Reading a minibinder's interface with an AcrR family regulator

The starting design is a 77-residue minibinder with three helices, modelled against an AcrR family transcriptional regulator from Actinomycetes, possibly a single domain of it. All structures and binding changes here are a computer model's predictions, not experimental observations.

Target: MAEEDRRVRRTRRTLHEALIELVLERGYERLTVQDILDRADVGRSTFYAHFRDKEALLLASFDDIRDRLREDIDAAPDRPATLLFEHAYQHQRVYRALCGRQGGSLVIQHVHGLIGDALREQLAVDGVPAEVVAEFHTSGILGLLVWWIDHDFCHGPEWLAGVYRRLAPSTMAS

Starting design: SFDFGFDGYGLGGRSEEEMEALFARTEAEIADDPELQELLEAAKELYEYSKKHPAYRHLSQLFMEFAFLKIAASRSQ

The two are predicted to dock like this:
């Protein structure tokens, strides 16, 4: 029944909201599943029906926002790179903190998924699976981003997008 | 498309008043840490940017949320 599916979606959303609120209040490492259950007013068996642990819940949270971001991104081969590089240039302090040498792998992983999903429909190379083509280009874009952060965002975002285009020839999926 | 069975969540569901309260509370909690204060200021800039620039809305919200998670993680050490 549609009502039962709707209840499942509401429960998952409630758990995710409780997690984010508690992380902001208390920090992630000391947070327990019981803390989440108490905040969300959800039973223990219900939590484990949806998620193995708090890390699975956290990762699922970013998977959802990643999918929403995909709707906003033009799938042209160099548009995801241009969008990312321009945003990073505008917000250098946060990109340095989250994607630089001190940054964790979680942010890079989610941005990787975003770019990869945007490129899968637009690129084709004869004899190469589309997933592999997208992986190559995505890893290249993120490698350029990380290098650029480490070099104080030199030359500006249009230059970096141009470097990507010269290194990664454009191909069209049929 | 969205066949995962739930809607997006996180800070994006908060009202402007709720976000301002969160910024103010967080600022008070990190008053003695200049690096975290700088990161919080960057999160405030992302929030305002997300309201003004629709093409960057979700990317800005994503990075704002990551900034808060990093602040929270740093405080728990």

The binder's third helix lies along a largely hydrophobic target surface that includes F62, L98 and V107. Its second helix runs past target residues Q90 to V94, its first touches target L24, and its N-terminal loop reaches target H16 and D64. Mutations always refer to the binder. Each variant is compared with the reference, the best design so far.

1. Q: Binder Y9, in the N-terminal loop, rests on target S61. What does removing its hydroxyl with Y9F do? A: Predicted binding is essentially unchanged, and the reference stays. F9 has no steady target contact, while binder A72 picks up target L24. The hydroxyl seems to contribute little.

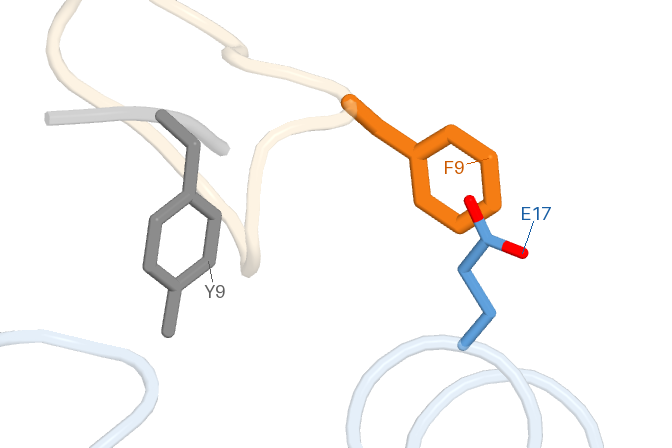
Y9F near target E17, with the old binder laid onto the new pose; close-ups show the old side chain in gray, the new one in orange and target residues in blue. Each close-up shows one of several predicted models, with close polar atoms joined by dashes; some don't hold up in repeat predictions, and the text doesn't count them.

2. Q: Binder Y56, in the loop before helix 3, lies against target L83 and H87 and hydrogen-bonds to E86. How does Y56Q fare? A: It is predicted to destabilize the complex severely, and the model finds no convincing placement for the binder. Glutamine can still form hydrogen bonds, so the loss of the broad aromatic ring is the likely cause.

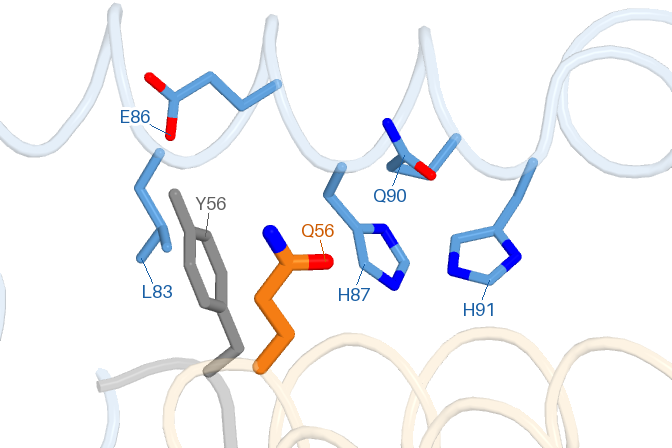
Y56Q with target L83, E86, H87, Q90 and H91.

3. Q: Binder E29, in helix 1, makes no lasting contact with the target. What follows from E29M? A: Predicted binding is improved, and this variant becomes the reference. M29 settles against target L24, probably because a flexible, nonpolar side chain can cover a leucine better than a carboxylate can. Elsewhere, binder L59 reaches target L83 and binder E65 hydrogen-bonds to target S61.

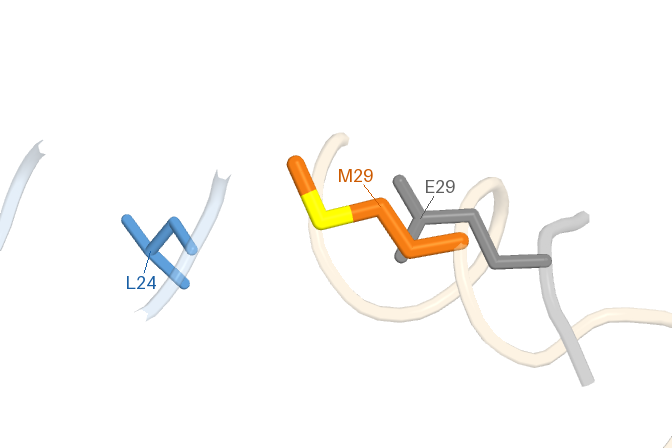
E29M beside target L24.

4. Q: Binder F63, in helix 3, nestles among target Y95, L98, C99 and V111. What happens when F63Y adds a hydroxyl? A: The variant falls far behind in the prediction, with no reliable binding arrangement. This mostly nonpolar pocket may have neither room nor a good partner for the hydroxyl.

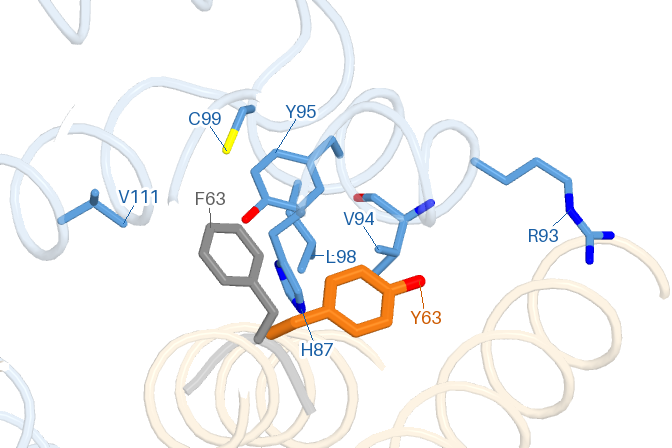
F63Y laid onto the earlier design's pose, with target Y95, L98, C99 and V111.

5. Q: Binder E45, in helix 2, forms a salt bridge with target R93. What is the effect of E45A? A: It is predicted to be very harmful. A45 only grazes target H91, and binder L59 loses target L83. Alanine has neither the reach nor the charge to pair with arginine, which probably explains the drop.

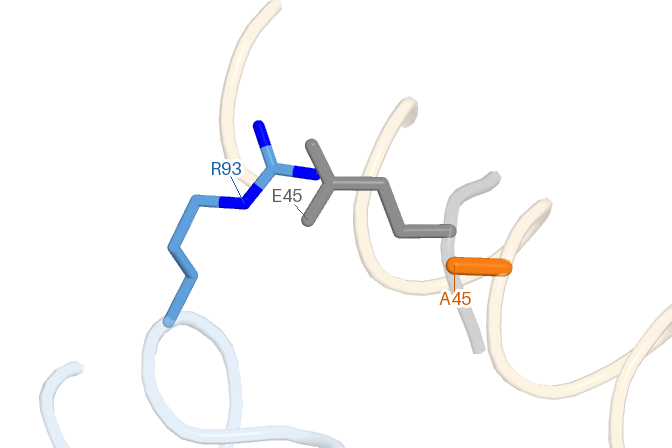
E45A beside target R93.

6. Q: Binder E65, in helix 3, hydrogen-bonds to target S61 and leans on target F62 and I65. Where does E65L leave the design? A: It comes out ahead in the prediction and becomes the reference, carrying E29M with it. L65 keeps the contact with target F62, and a hydrocarbon beside that ring is plausibly worth more than the lost hydrogen bond. The N-terminal loop also gains contacts: binder D3 meets target R9, while binder F4 meets target H16 and forms a backbone hydrogen bond with target D64.

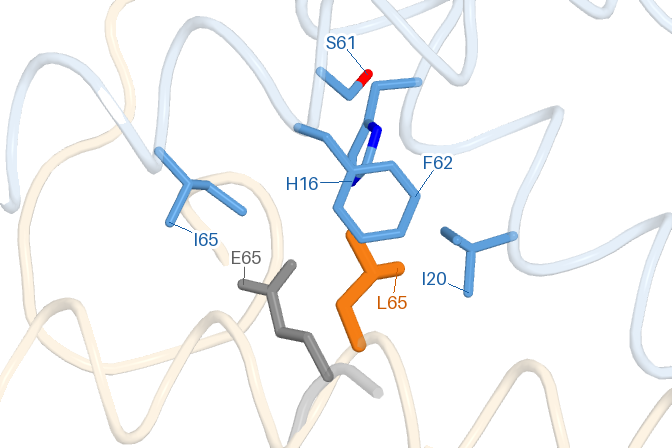
E65L with target H16, I20, S61, F62 and I65.

7. Q: Binder I71, in helix 3, only brushes target L24. What does I71D do? A: Predicted binding is sharply reduced, and the model cannot place the binder with confidence. So light a contact hardly explains this. Aspartate may weaken the helix or disturb the binder's own packing.

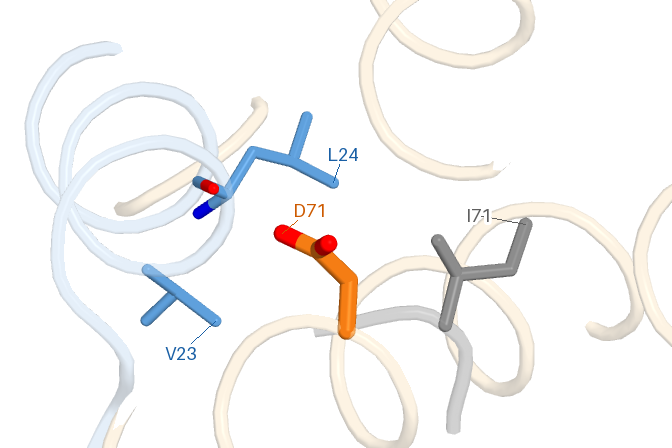
I71D laid onto the earlier design's pose, with target V23 and L24.

8. Q: Binder S60, early in helix 3, hydrogen-bonds to target H87. How does S60D compare? A: It is predicted to destabilize the complex greatly, leaving no trustworthy pose. Aspartate can pair with histidine in principle, but here it may be too large or too costly to shield from water.

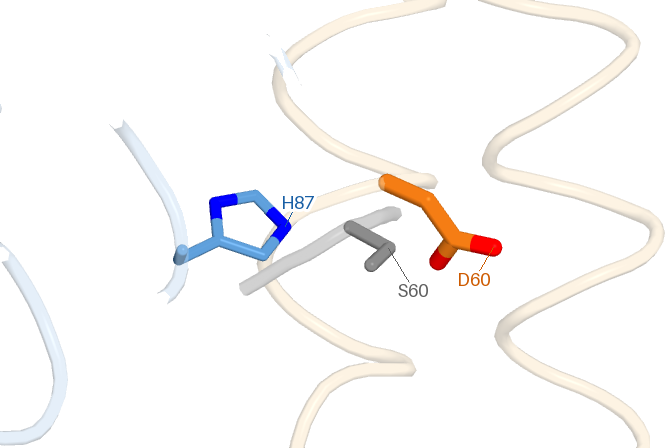
S60D laid onto the earlier design's pose, with target H87.

9. Q: Binder F63 still sits among target Y95, L98, C99 and V111. What comes of the smaller side chain in F63N? A: The mutation is predicted to be highly harmful, and no dependable pose emerges. Asparagine would probably underfill the pocket and, like tyrosine, bring a polar group into it.

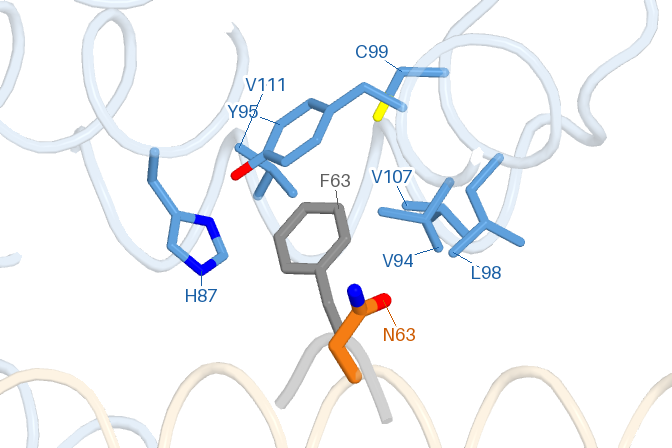
F63N laid onto the earlier design's pose, with target Y95, L98, C99, V107 and V111.

10. Q: With binder F63 in that same pocket, how does F63Y fare now that the reference includes E65L? A: It again lands far behind in the prediction. This time there is a pose, and Y63 touches the same target residues as phenylalanine. Binder D7 even gains a salt bridge with target R68, and binder L69 meets target L58. The contacts do not explain the loss, though a poorly accommodated hydroxyl would fit both results.

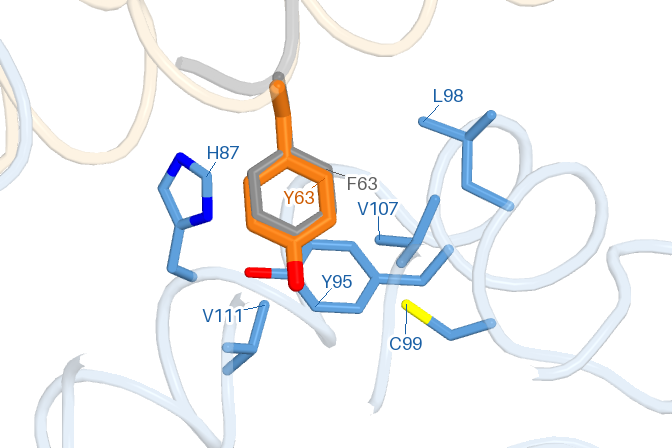
F63Y with target H87, Y95, L98, C99, V107 and V111.

11. Q: What if binder E45, the salt-bridge partner of target R93, becomes aromatic through E45Y? A: Predicted binding is greatly reduced. Y45 lies against target H91 and binder M29 gains target E25, but the salt bridge is gone. Since small alanine and large tyrosine both do badly, the negative charge is probably what matters.

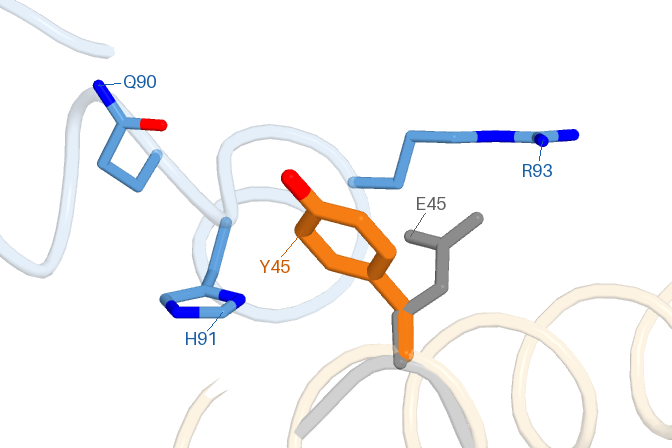
E45Y with target Q90, H91 and R93.

12. Q: Binder F6, in the N-terminal loop, rests against target R13 and H16. What does F6Y change? A: It is predicted to destabilize the complex. Y6 just skims target R12, and binder Y9 now contacts target H16. Binder D3 loses target R9 and its salt bridge to R68, though it also escapes the like charge of target D64. The hydroxyl appears to push the loop into a less favorable arrangement.

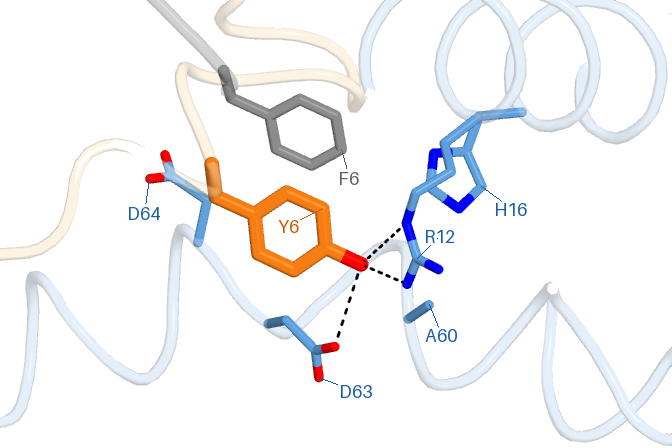
F6Y with target R12, H16, A60, D63 and D64, the old binder laid onto the new pose.

13. Q: Binder S76, near the C-terminus, lightly touches target G27. What does the longer side chain of S76Q do? A: It is predicted to be harmless but no real gain, so it is not kept. Q76 sits more fully on target G27, and binder R14 hydrogen-bonds to the backbone of target E17, while binder F4 loses its backbone bond to target D64. These changes may offset one another.

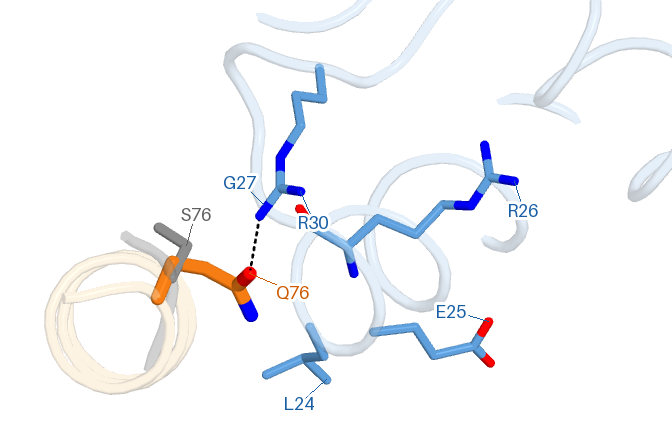
S76Q with target L24, E25, R26, G27 and R30.

14. Q: Binder L65 lies against target F62. How does L65H perform? A: It comes out behind in the prediction. H65 touches target H16, F62 and I65 and hydrogen-bonds to that histidine, while binder M29 gains target E25. Leucine thus outperforms both glutamate and histidine, suggesting that this spot values nonpolar character over hydrogen bonds.

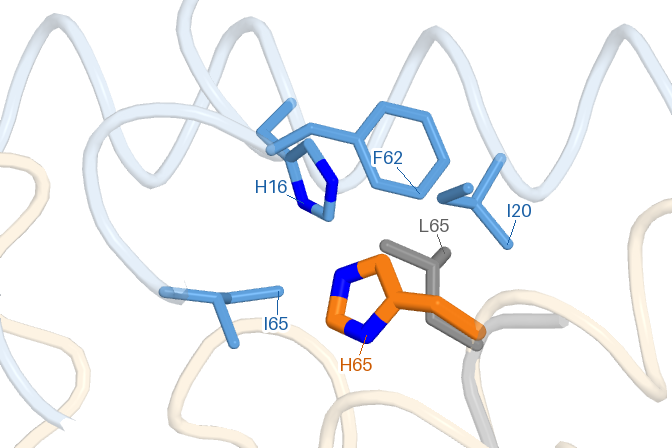
L65H with target H16, I20, F62 and I65.

15. Q: Binder M29 covers target L24. What happens with the branched side chain of M29I? A: Predicted binding is about the same, and methionine stays. I29 contacts target L24 and E25, binder L11 meets target I20, and binder R14 hydrogen-bonds to the backbone of target E17. Either hydrophobic residue seems able to do this job.

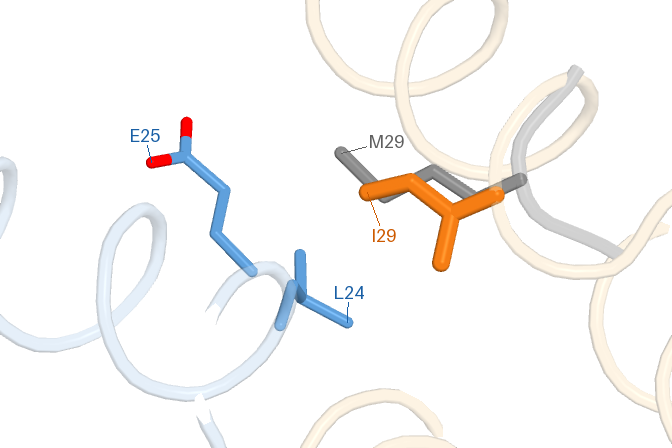
M29I beside target L24 and E25.

16. Q: Binder K70, in helix 3, lies against target L98. What is the result of K70N? A: The mutation is predicted to be harmful. N70 still touches target L98, but binder F63 and F66 both lose it, with F63 gaining target V94. Binder F4 also loses its backbone bond to target D64. Lysine's long hydrocarbon stem may help organize the packing around the leucine.

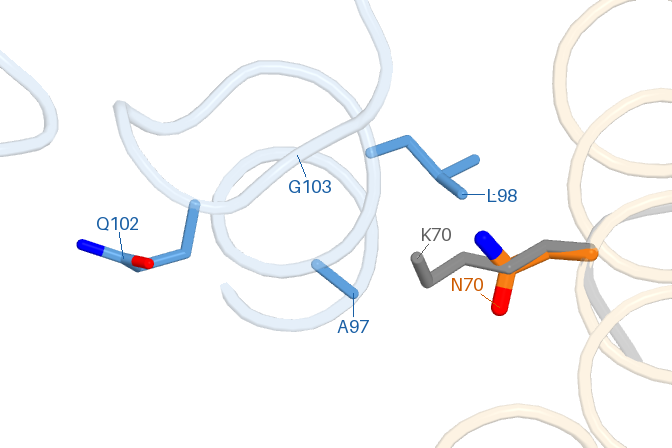
K70N with target A97, L98, Q102 and G103.

17. Q: Binder R14, in the loop before helix 1, makes glancing contact with target E17, I20 and E21. How does R14M fare? A: Predicted binding is practically unchanged, and the reference stands. M14 rests on target E17, and binder L22 reaches target I20. Despite the nearby glutamates, the arginine's charge apparently adds little.

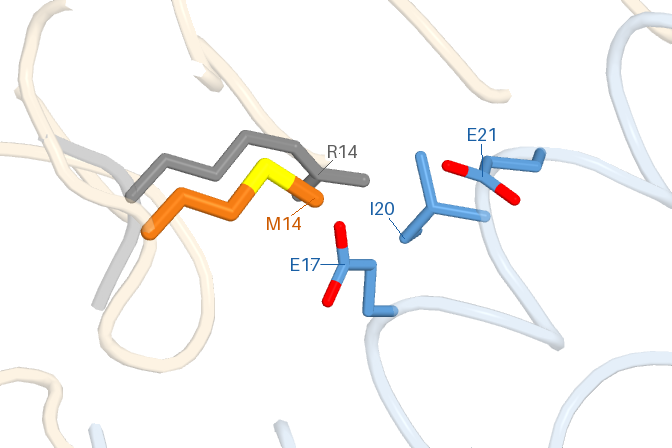
R14M with target E17, I20 and E21.

18. Q: Binder L46, in helix 2, sits against target H91 and V94. What does L46S do? A: Predicted binding is reduced. S46 keeps target H91 but loses V94, and binder Y49 loses target H87. New contacts from binder L11, A42 and L69, to target I20, R93 and L58 respectively, do not compensate. Serine is probably too short and polar to cover the valine.

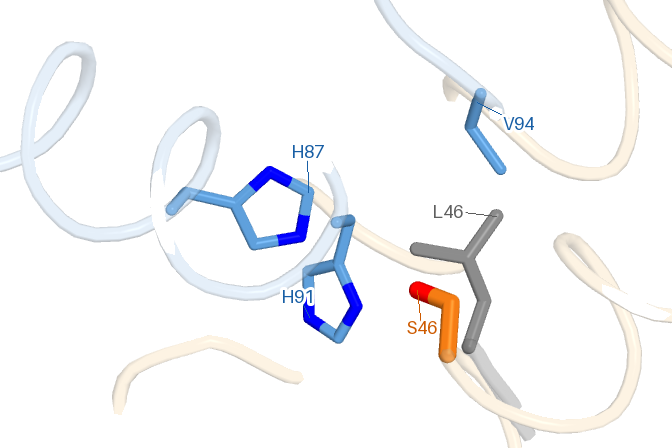
L46S with target H87, H91 and V94.

The best design overall is E29M+E65L. It comes out far ahead of the start in the prediction, with a confidently modelled interface.

Final design: SFDFGFDGYGLGGRSEEEMEALFARTEAMIADDPELQELLEAAKELYEYSKKHPAYRHLSQLFMLFAFLKIAASRSQ

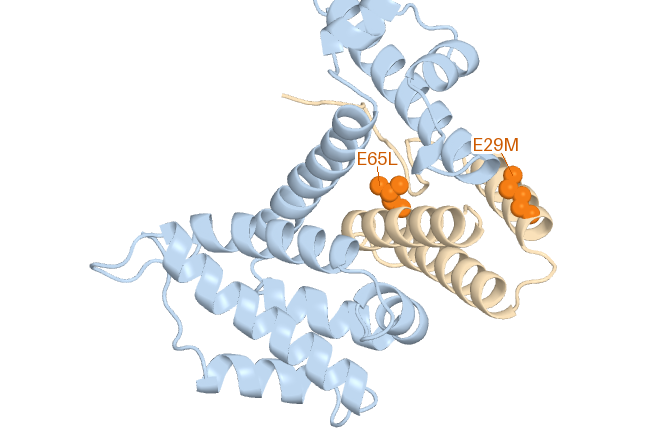
The whole final complex, with the target in pale blue, the binder in pale orange and the side chains that differ from the start as orange spheres.

What does this target want from a binder? The predictions favor a nonpolar face on helix 3, with phenylalanine at 63 in the pocket of target Y95, L98, C99 and V111, and leucine at 65 against target F62. Binder L62, F66 and L69 also contact that target ring, though no variant tests them. Around this core, the predictions favor methionine or isoleucine at 29 for target L24, leucine at 46 for target V94, lysine at 70 along target L98, and aromatic Y56 and F6 in the binder's loops. The polar pairings to keep are binder E45 with target R93 and binder S60 with target H87.

The predictions argue against adding a hydroxyl at binder position 6 or 63, placing polar side chains at 46, 63 or 65, introducing aspartate at 60 or 71, and removing the charge at 45. Binder positions 9, 14 and 76 tolerate the mutations tried. Extra contacts alone are a poor guide, since predicted binding here seems to depend more on whether each side chain's chemistry suits its neighbors.